# Side-chain substitutions at a minibinder interface with a DUF7344 protein

The target was a DUF7344 domain-containing protein from the archaeon Halorubrum lacusprofundi. Its binding site consisted mainly of a helical surface and an adjoining loop, flanked by acidic residues.

Target sequence: MADNNIGYMGEEQPGEGRVGAEEESSPGGERIPDRFYRALSAVDRRRCLWYLLEQSDASDVRELATVLAGWEASDTGSMSTESDYDAVLLELHHRHLPVLDDAGIIEYDADNGAVTLEDFDDSARYQLADLVAPGDARDG

Starting minibinder, 65 residues: MSELELEEIEKKIYIKIYNPLQNIRNSLIKIASSEEEKKITRDIFFEVFLKFVKKVRKEFKELLQ

All structures and all shifts in binding described here came from computation, and none was checked by experiment.

In the starting design, binder helix 1 ran from target residues R62, Y85 and D86 to the target loop spanning G77 to T81. Binder helix 2 laid F46, F49, L50 and V53 against a largely nonpolar target patch formed by W50, Y51, T66, V67, G70 and W71. Each mutant carried one substitution and was compared with the parent sequence, meaning the best design available at that point.

## The nonpolar patch

F49→D, in binder helix 2, made the design far less likely to bind, by the model. The phenylalanine had rested against target T66, V67 and G70, whereas the aspartate mutant could not be placed reliably on the target. The substitution probably removed a well-fitting hydrophobic surface and put a carboxylate where it would lose water without gaining a charged partner. The parent sequence was kept.

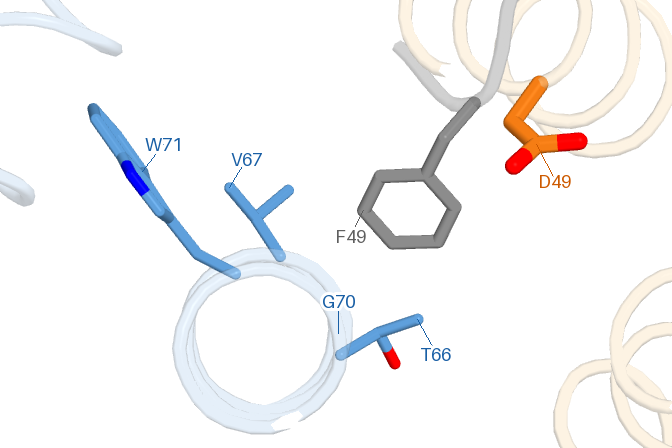
F49→D is overlaid on the parent's pose, with the old side chain in gray, the new one in orange, and target T66, V67, G70 and W71 in blue. Here and below, any dashes link polar atoms that lie close in one sampled model; the text goes by what most predictions agree on, which may be fewer bonds.

## Polar contacts along helix 1

With R25→H, in helix 1, the model rated binding less likely. The arginine had lain against target S74, at the end of a target helix, and hydrogen-bonded to its backbone and side chain. The mutant had no dependable binding arrangement, so its contacts could not be compared. Histidine is shorter and less flexible than arginine and may have been unable to reach the serine. R25 stayed.

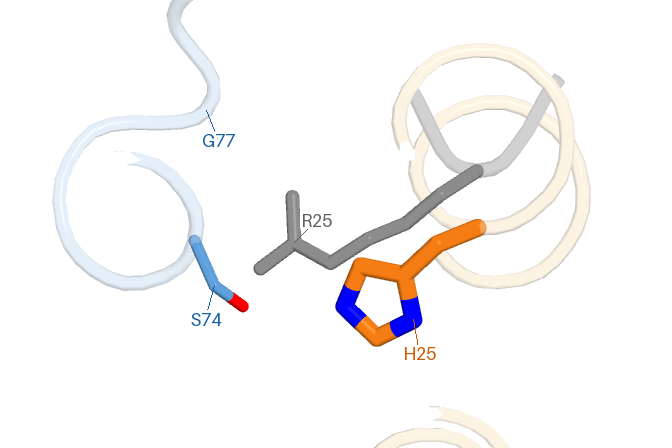
R25→H is shown beside target S74 and G77.

The K11→R mutant, altered nearer the start of helix 1, was predicted to be less likely to bind. The lysine had formed a salt bridge with target D86 while lying along E82 and Y85. Arginine preserved the salt bridge and the Y85 contact but no longer met E82. Farther along the helix, binder Y18 lost its contact with target A73 and its bond to the S74 backbone, and binder Q22 came away from target G77. The bulkier charged group may have shifted the helix, and the substitution was dropped.

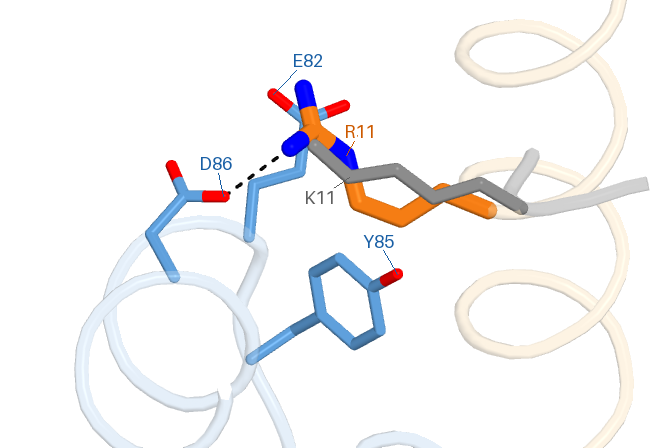
K11→R is shown with target E82, Y85 and D86.

Q22→V, in the part of helix 1 facing the target loop, lowered the modelled likelihood of binding. The glutamine had hydrogen-bonded to the backbone of target A73 and S78 and fitted against G77 and M79. Valine, which is short and has no polar side-chain group, only grazed G77 and S78. Binder Y18 also lost its contact with target A73 and its bond to the S74 backbone. This exposed target backbone appeared to need a hydrogen-bonding partner, and Q22 was retained.

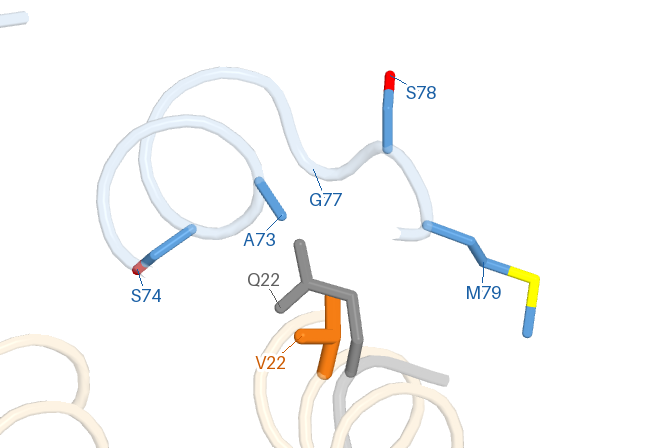
Q22→V is shown among target A73, S74, G77, S78 and M79.

By the model, K11→L left the design far less likely to bind. In place of the lysine's salt bridge to target D86 and its packing with E82 and Y85, there was no well-defined complex to inspect. Leucine can mimic the hydrocarbon part of lysine but cannot pair with an acid. Taken with the milder setback from arginine, this suggested that positive charge mattered most at this position, with side-chain shape also contributing. The parent sequence stood.

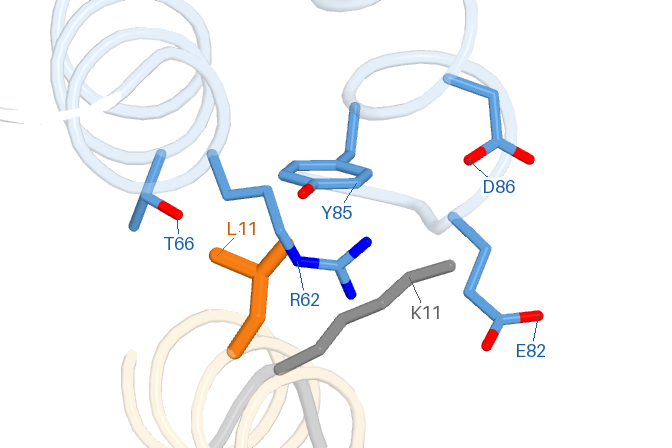
K11→L is superimposed on the parent's pose near target R62, T66, E82, Y85 and D86.

Binding was computed to be far less likely after Q22→R. The glutamine had linked the backbone of target A73 and S78, but the arginine mutant had no trustworthy placement on the target. Arginine is a good hydrogen-bond donor, so that ability alone seemed insufficient. Its greater length or its charge may have been incompatible with the space beside target G77 and M79. This mutant was set aside.

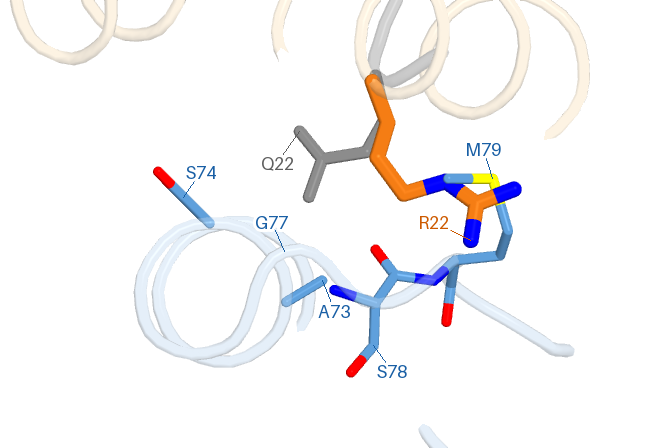
Q22→R is overlaid on the parent's pose with target A73, S74, G77, S78 and M79.

N26→S, one turn farther along helix 1, gave a mutant that the model considered less likely to bind. The asparagine had hydrogen-bonded to the backbone of target G77, while the shorter serine made no lasting contact. Binder Q22 also lost its bonds to the target A73 and S78 backbone and its packing against G77. N26 may therefore have helped to hold the loop in register for its neighbour, and it was kept.

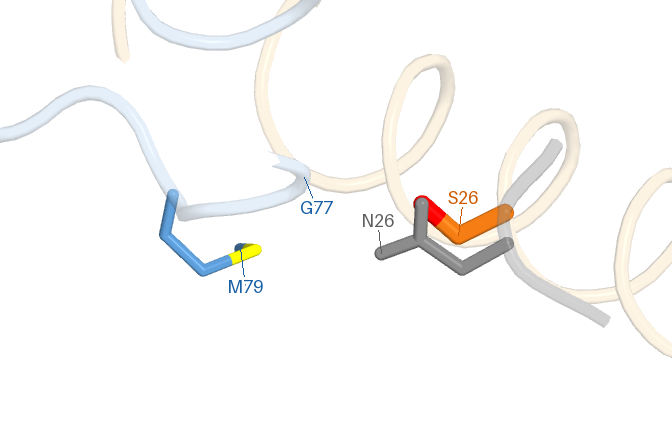
N26→S is shown next to target G77 and M79.

N23→T, in the same stretch of helix 1, made the design more likely to bind, by the model. The asparagine had leaned on target M79, and threonine only brushed that residue, so the contacts did not explain the gain. The T23 mutant became the parent sequence.

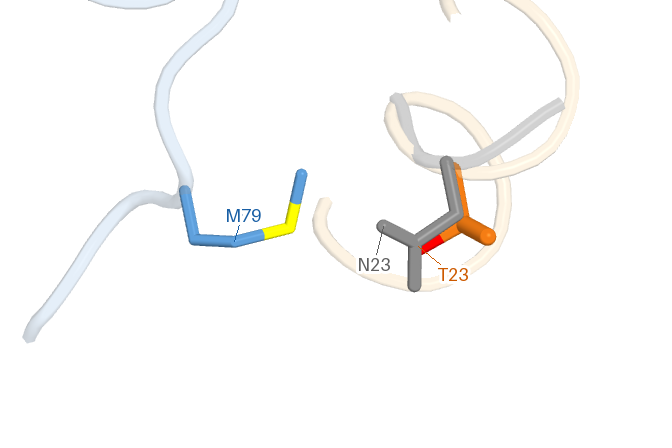
N23→T is shown with target M79.

## Helix 2 positions and the face toward the target loop

E47→M, in helix 2, left the predicted likelihood of binding about the same. Neither glutamate nor methionine engaged the target consistently, which probably explained why removing the charge mattered little. Packing between binder N26 and target G77 was lost without evident cost. The substitution was not carried forward.

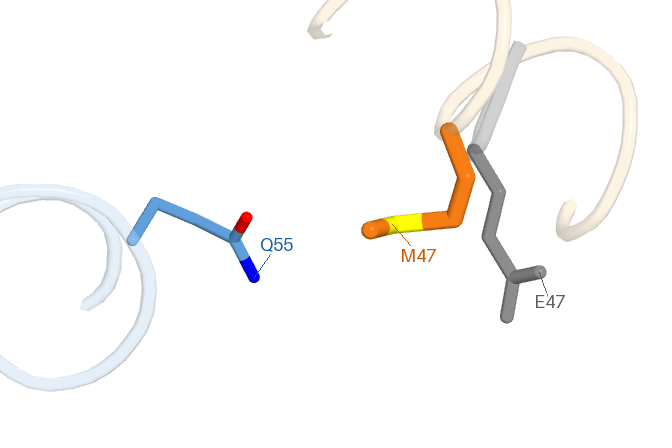
E47→M is shown near target Q55.

The model rated the Y18→F mutant, in helix 1, more likely to bind. The tyrosine had covered target G70, A73 and S80 and hydrogen-bonded to the backbone of G70 and S74. Phenylalanine kept the packing and, lacking the hydroxyl, gave up those bonds. Elsewhere, binder R25 lost its bond to the target S74 side chain, binder N26 its packing against target G77, and binder K54 its bond to the target Q55 backbone.

These losses did not account for the improvement. One possibility was that the ring supplied the useful interaction, while the hydroxyl's bonds did not repay the cost of taking it out of water. F18 joined T23 in the parent sequence.

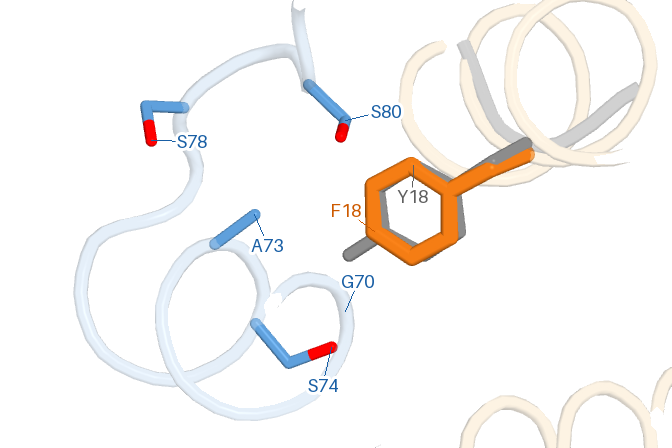
Y18→F is shown against target G70, A73, S74, S78 and S80.

With L64→M, near the binder's C terminus in helix 2, the design was about as likely to bind as its parent, by the model. Neither side chain made a persistent target contact, consistent with a mild nonpolar exchange away from the interface. L64 remained.

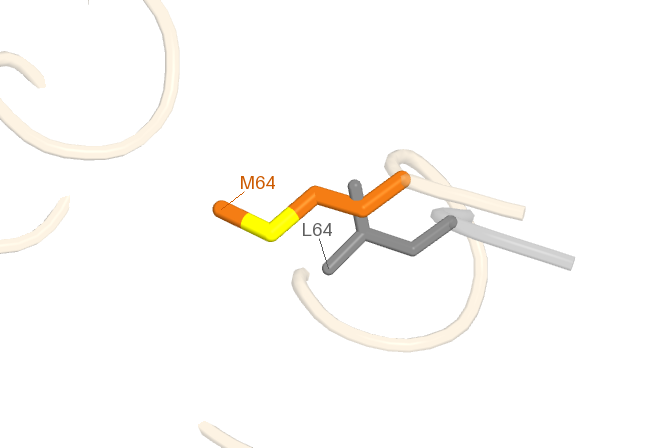
L64→M is shown with no target residue close enough to be drawn.

Q22→Y made predicted binding far less likely. The glutamine's bonds to the target A73 and S78 backbone, and its packing with G77 and M79, gave way to a tyrosine that bonded to the G70 backbone and lay against A73 and S74. Binder F18 lost contact with target A73, and binder N19 stopped packing against target S80. Bonds from binder R25 to the target S74 side chain and from binder K54 to the target Q55 backbone returned but did not compensate. Together with the valine and arginine results, this suggested that the loop suited an amide of glutamine's length. The parent sequence was unchanged.

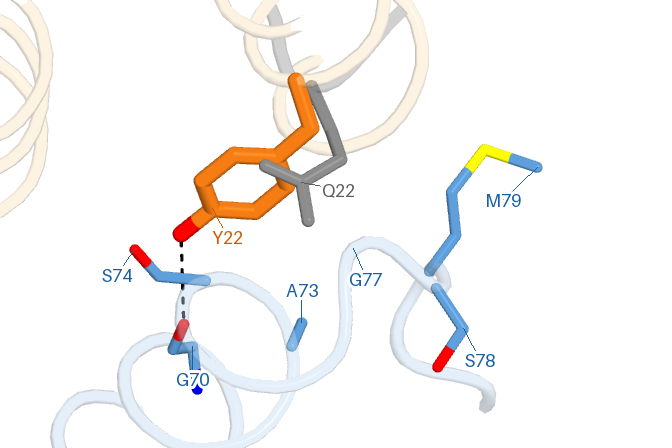
Q22→Y is shown among target G70, A73, S74, G77, S78 and M79.

The R25→Y mutant was far less likely to bind, according to the model. The parent's arginine had still touched target S74 and bonded to its backbone, whereas tyrosine found no stable partner. Binder Q22 also lost its bond to the target A73 backbone, and a new salt bridge between binder K12 and target E82 did not offset the losses. As with histidine, a rigid ring seemed a poor substitute for a long, flexible donor. R25 was retained.

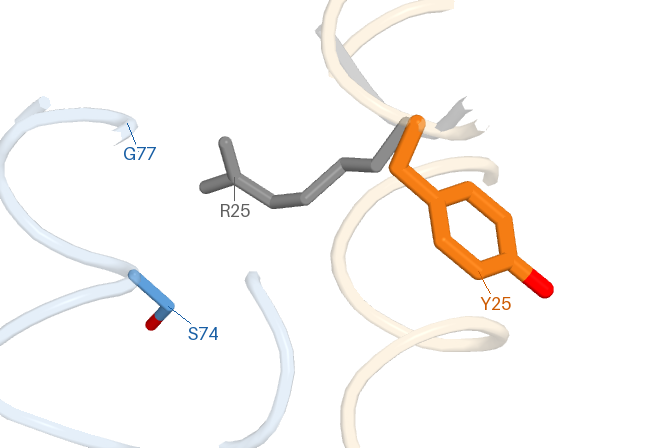
R25→Y is shown beside target S74 and G77.

F18→A reduced the computed likelihood of binding. The ring had spanned target G70, A73 and S80, but the alanine methyl group scarcely reached S80. Binder R25 regained its bond to the target S74 side chain without rescuing the mutant. Because these target residues are small, a large binder side chain was probably needed to fill the space over them. F18 stayed in the parent sequence.

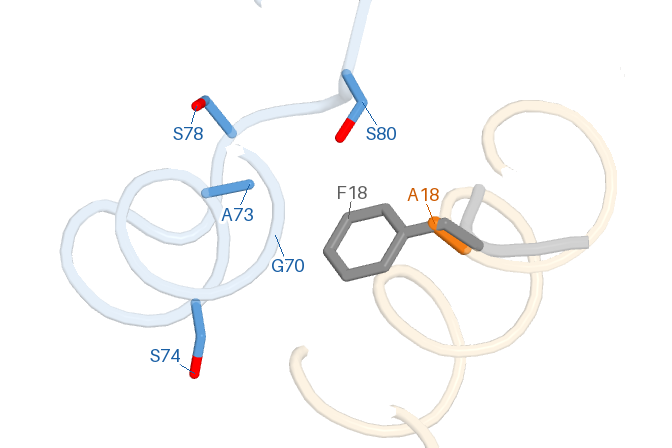
F18→A is shown with target G70, A73, S74, S78 and S80.

## Contacts near the target's tail and T66

After R42→K, in helix 2, binding was about equally likely by the model. The arginine had made only glancing contact with target D139 and G140 at the C terminus, and lysine made none that lasted. This flexible-looking tail contact apparently contributed little, and the substitution was not adopted.

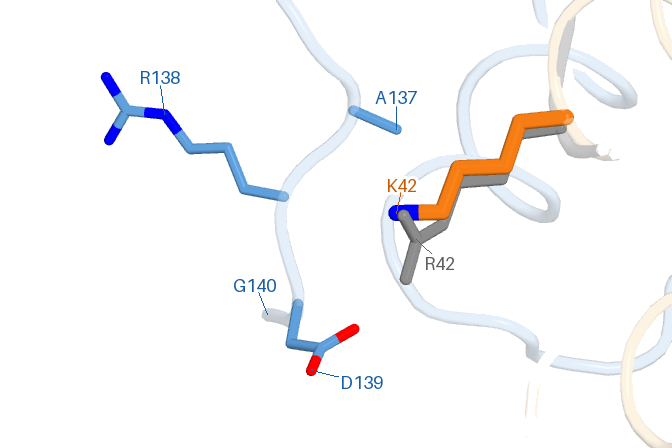
R42→K is shown near target A137, R138, D139 and G140.

Y14→L, in helix 1, produced essentially no change in the predicted likelihood of binding. Tyrosine and leucine each sat against target T66, suggesting that nonpolar bulk was sufficient here without an aromatic ring or hydroxyl. The parent sequence kept Y14.

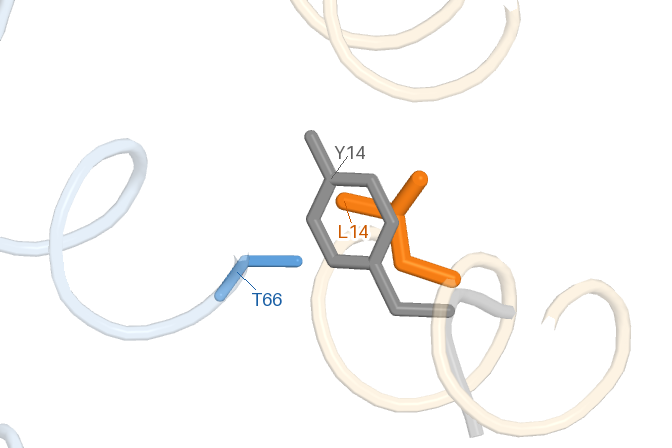
Y14→L is shown against target T66.

## The interface as a whole

The best design carried N23→T and Y18→F and was far more likely to bind than the starting design, by the model.

Final sequence: MSELELEEIEKKIYIKIFNPLQTIRNSLIKIASSEEEKKITRDIFFEVFLKFVKKVRKEFKELLQ

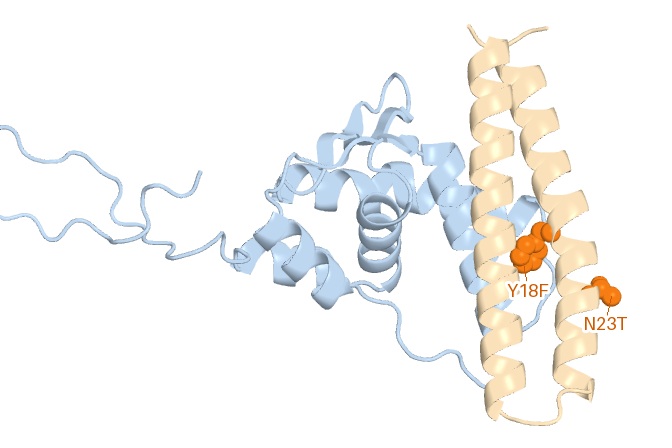
The final complex is shown with the target in pale blue, the binder in pale orange, and the side chains from Y18→F and N23→T as orange spheres.

On binder helix 1, the predictions favored polar side chains able to reach the target backbone in and beside the loop: glutamine at 22, arginine at 25 and asparagine at 26. They also favored phenylalanine at 18 over target G70, A73 and S80, and lysine at 11 opposite target D86. Threonine was preferred to asparagine at 23, for reasons that remained unclear.

On binder helix 2, the predictions favored keeping the hydrophobic ring of F49 against target T66, V67 and G70. Binder F46, L50 and V53 extended that packing, while binder E7 formed a salt bridge with target R62, as did binder R57 and K61 with target D60, although none of these was varied. Binder positions 14, 42, 47 and 64 each tolerated the one substitution tried.

The changes to avoid most, by the model, were an acid at binder position 49, a nonpolar replacement for K11, arginine or tyrosine at 22, and tyrosine at 25. Shorter side chains such as A18, V22 and S26 were also disfavored, as were R11 and H25. Overall, the predictions favored side chains of suitable reach and shape, and additional hydrogen bonds did not by themselves mark a better design.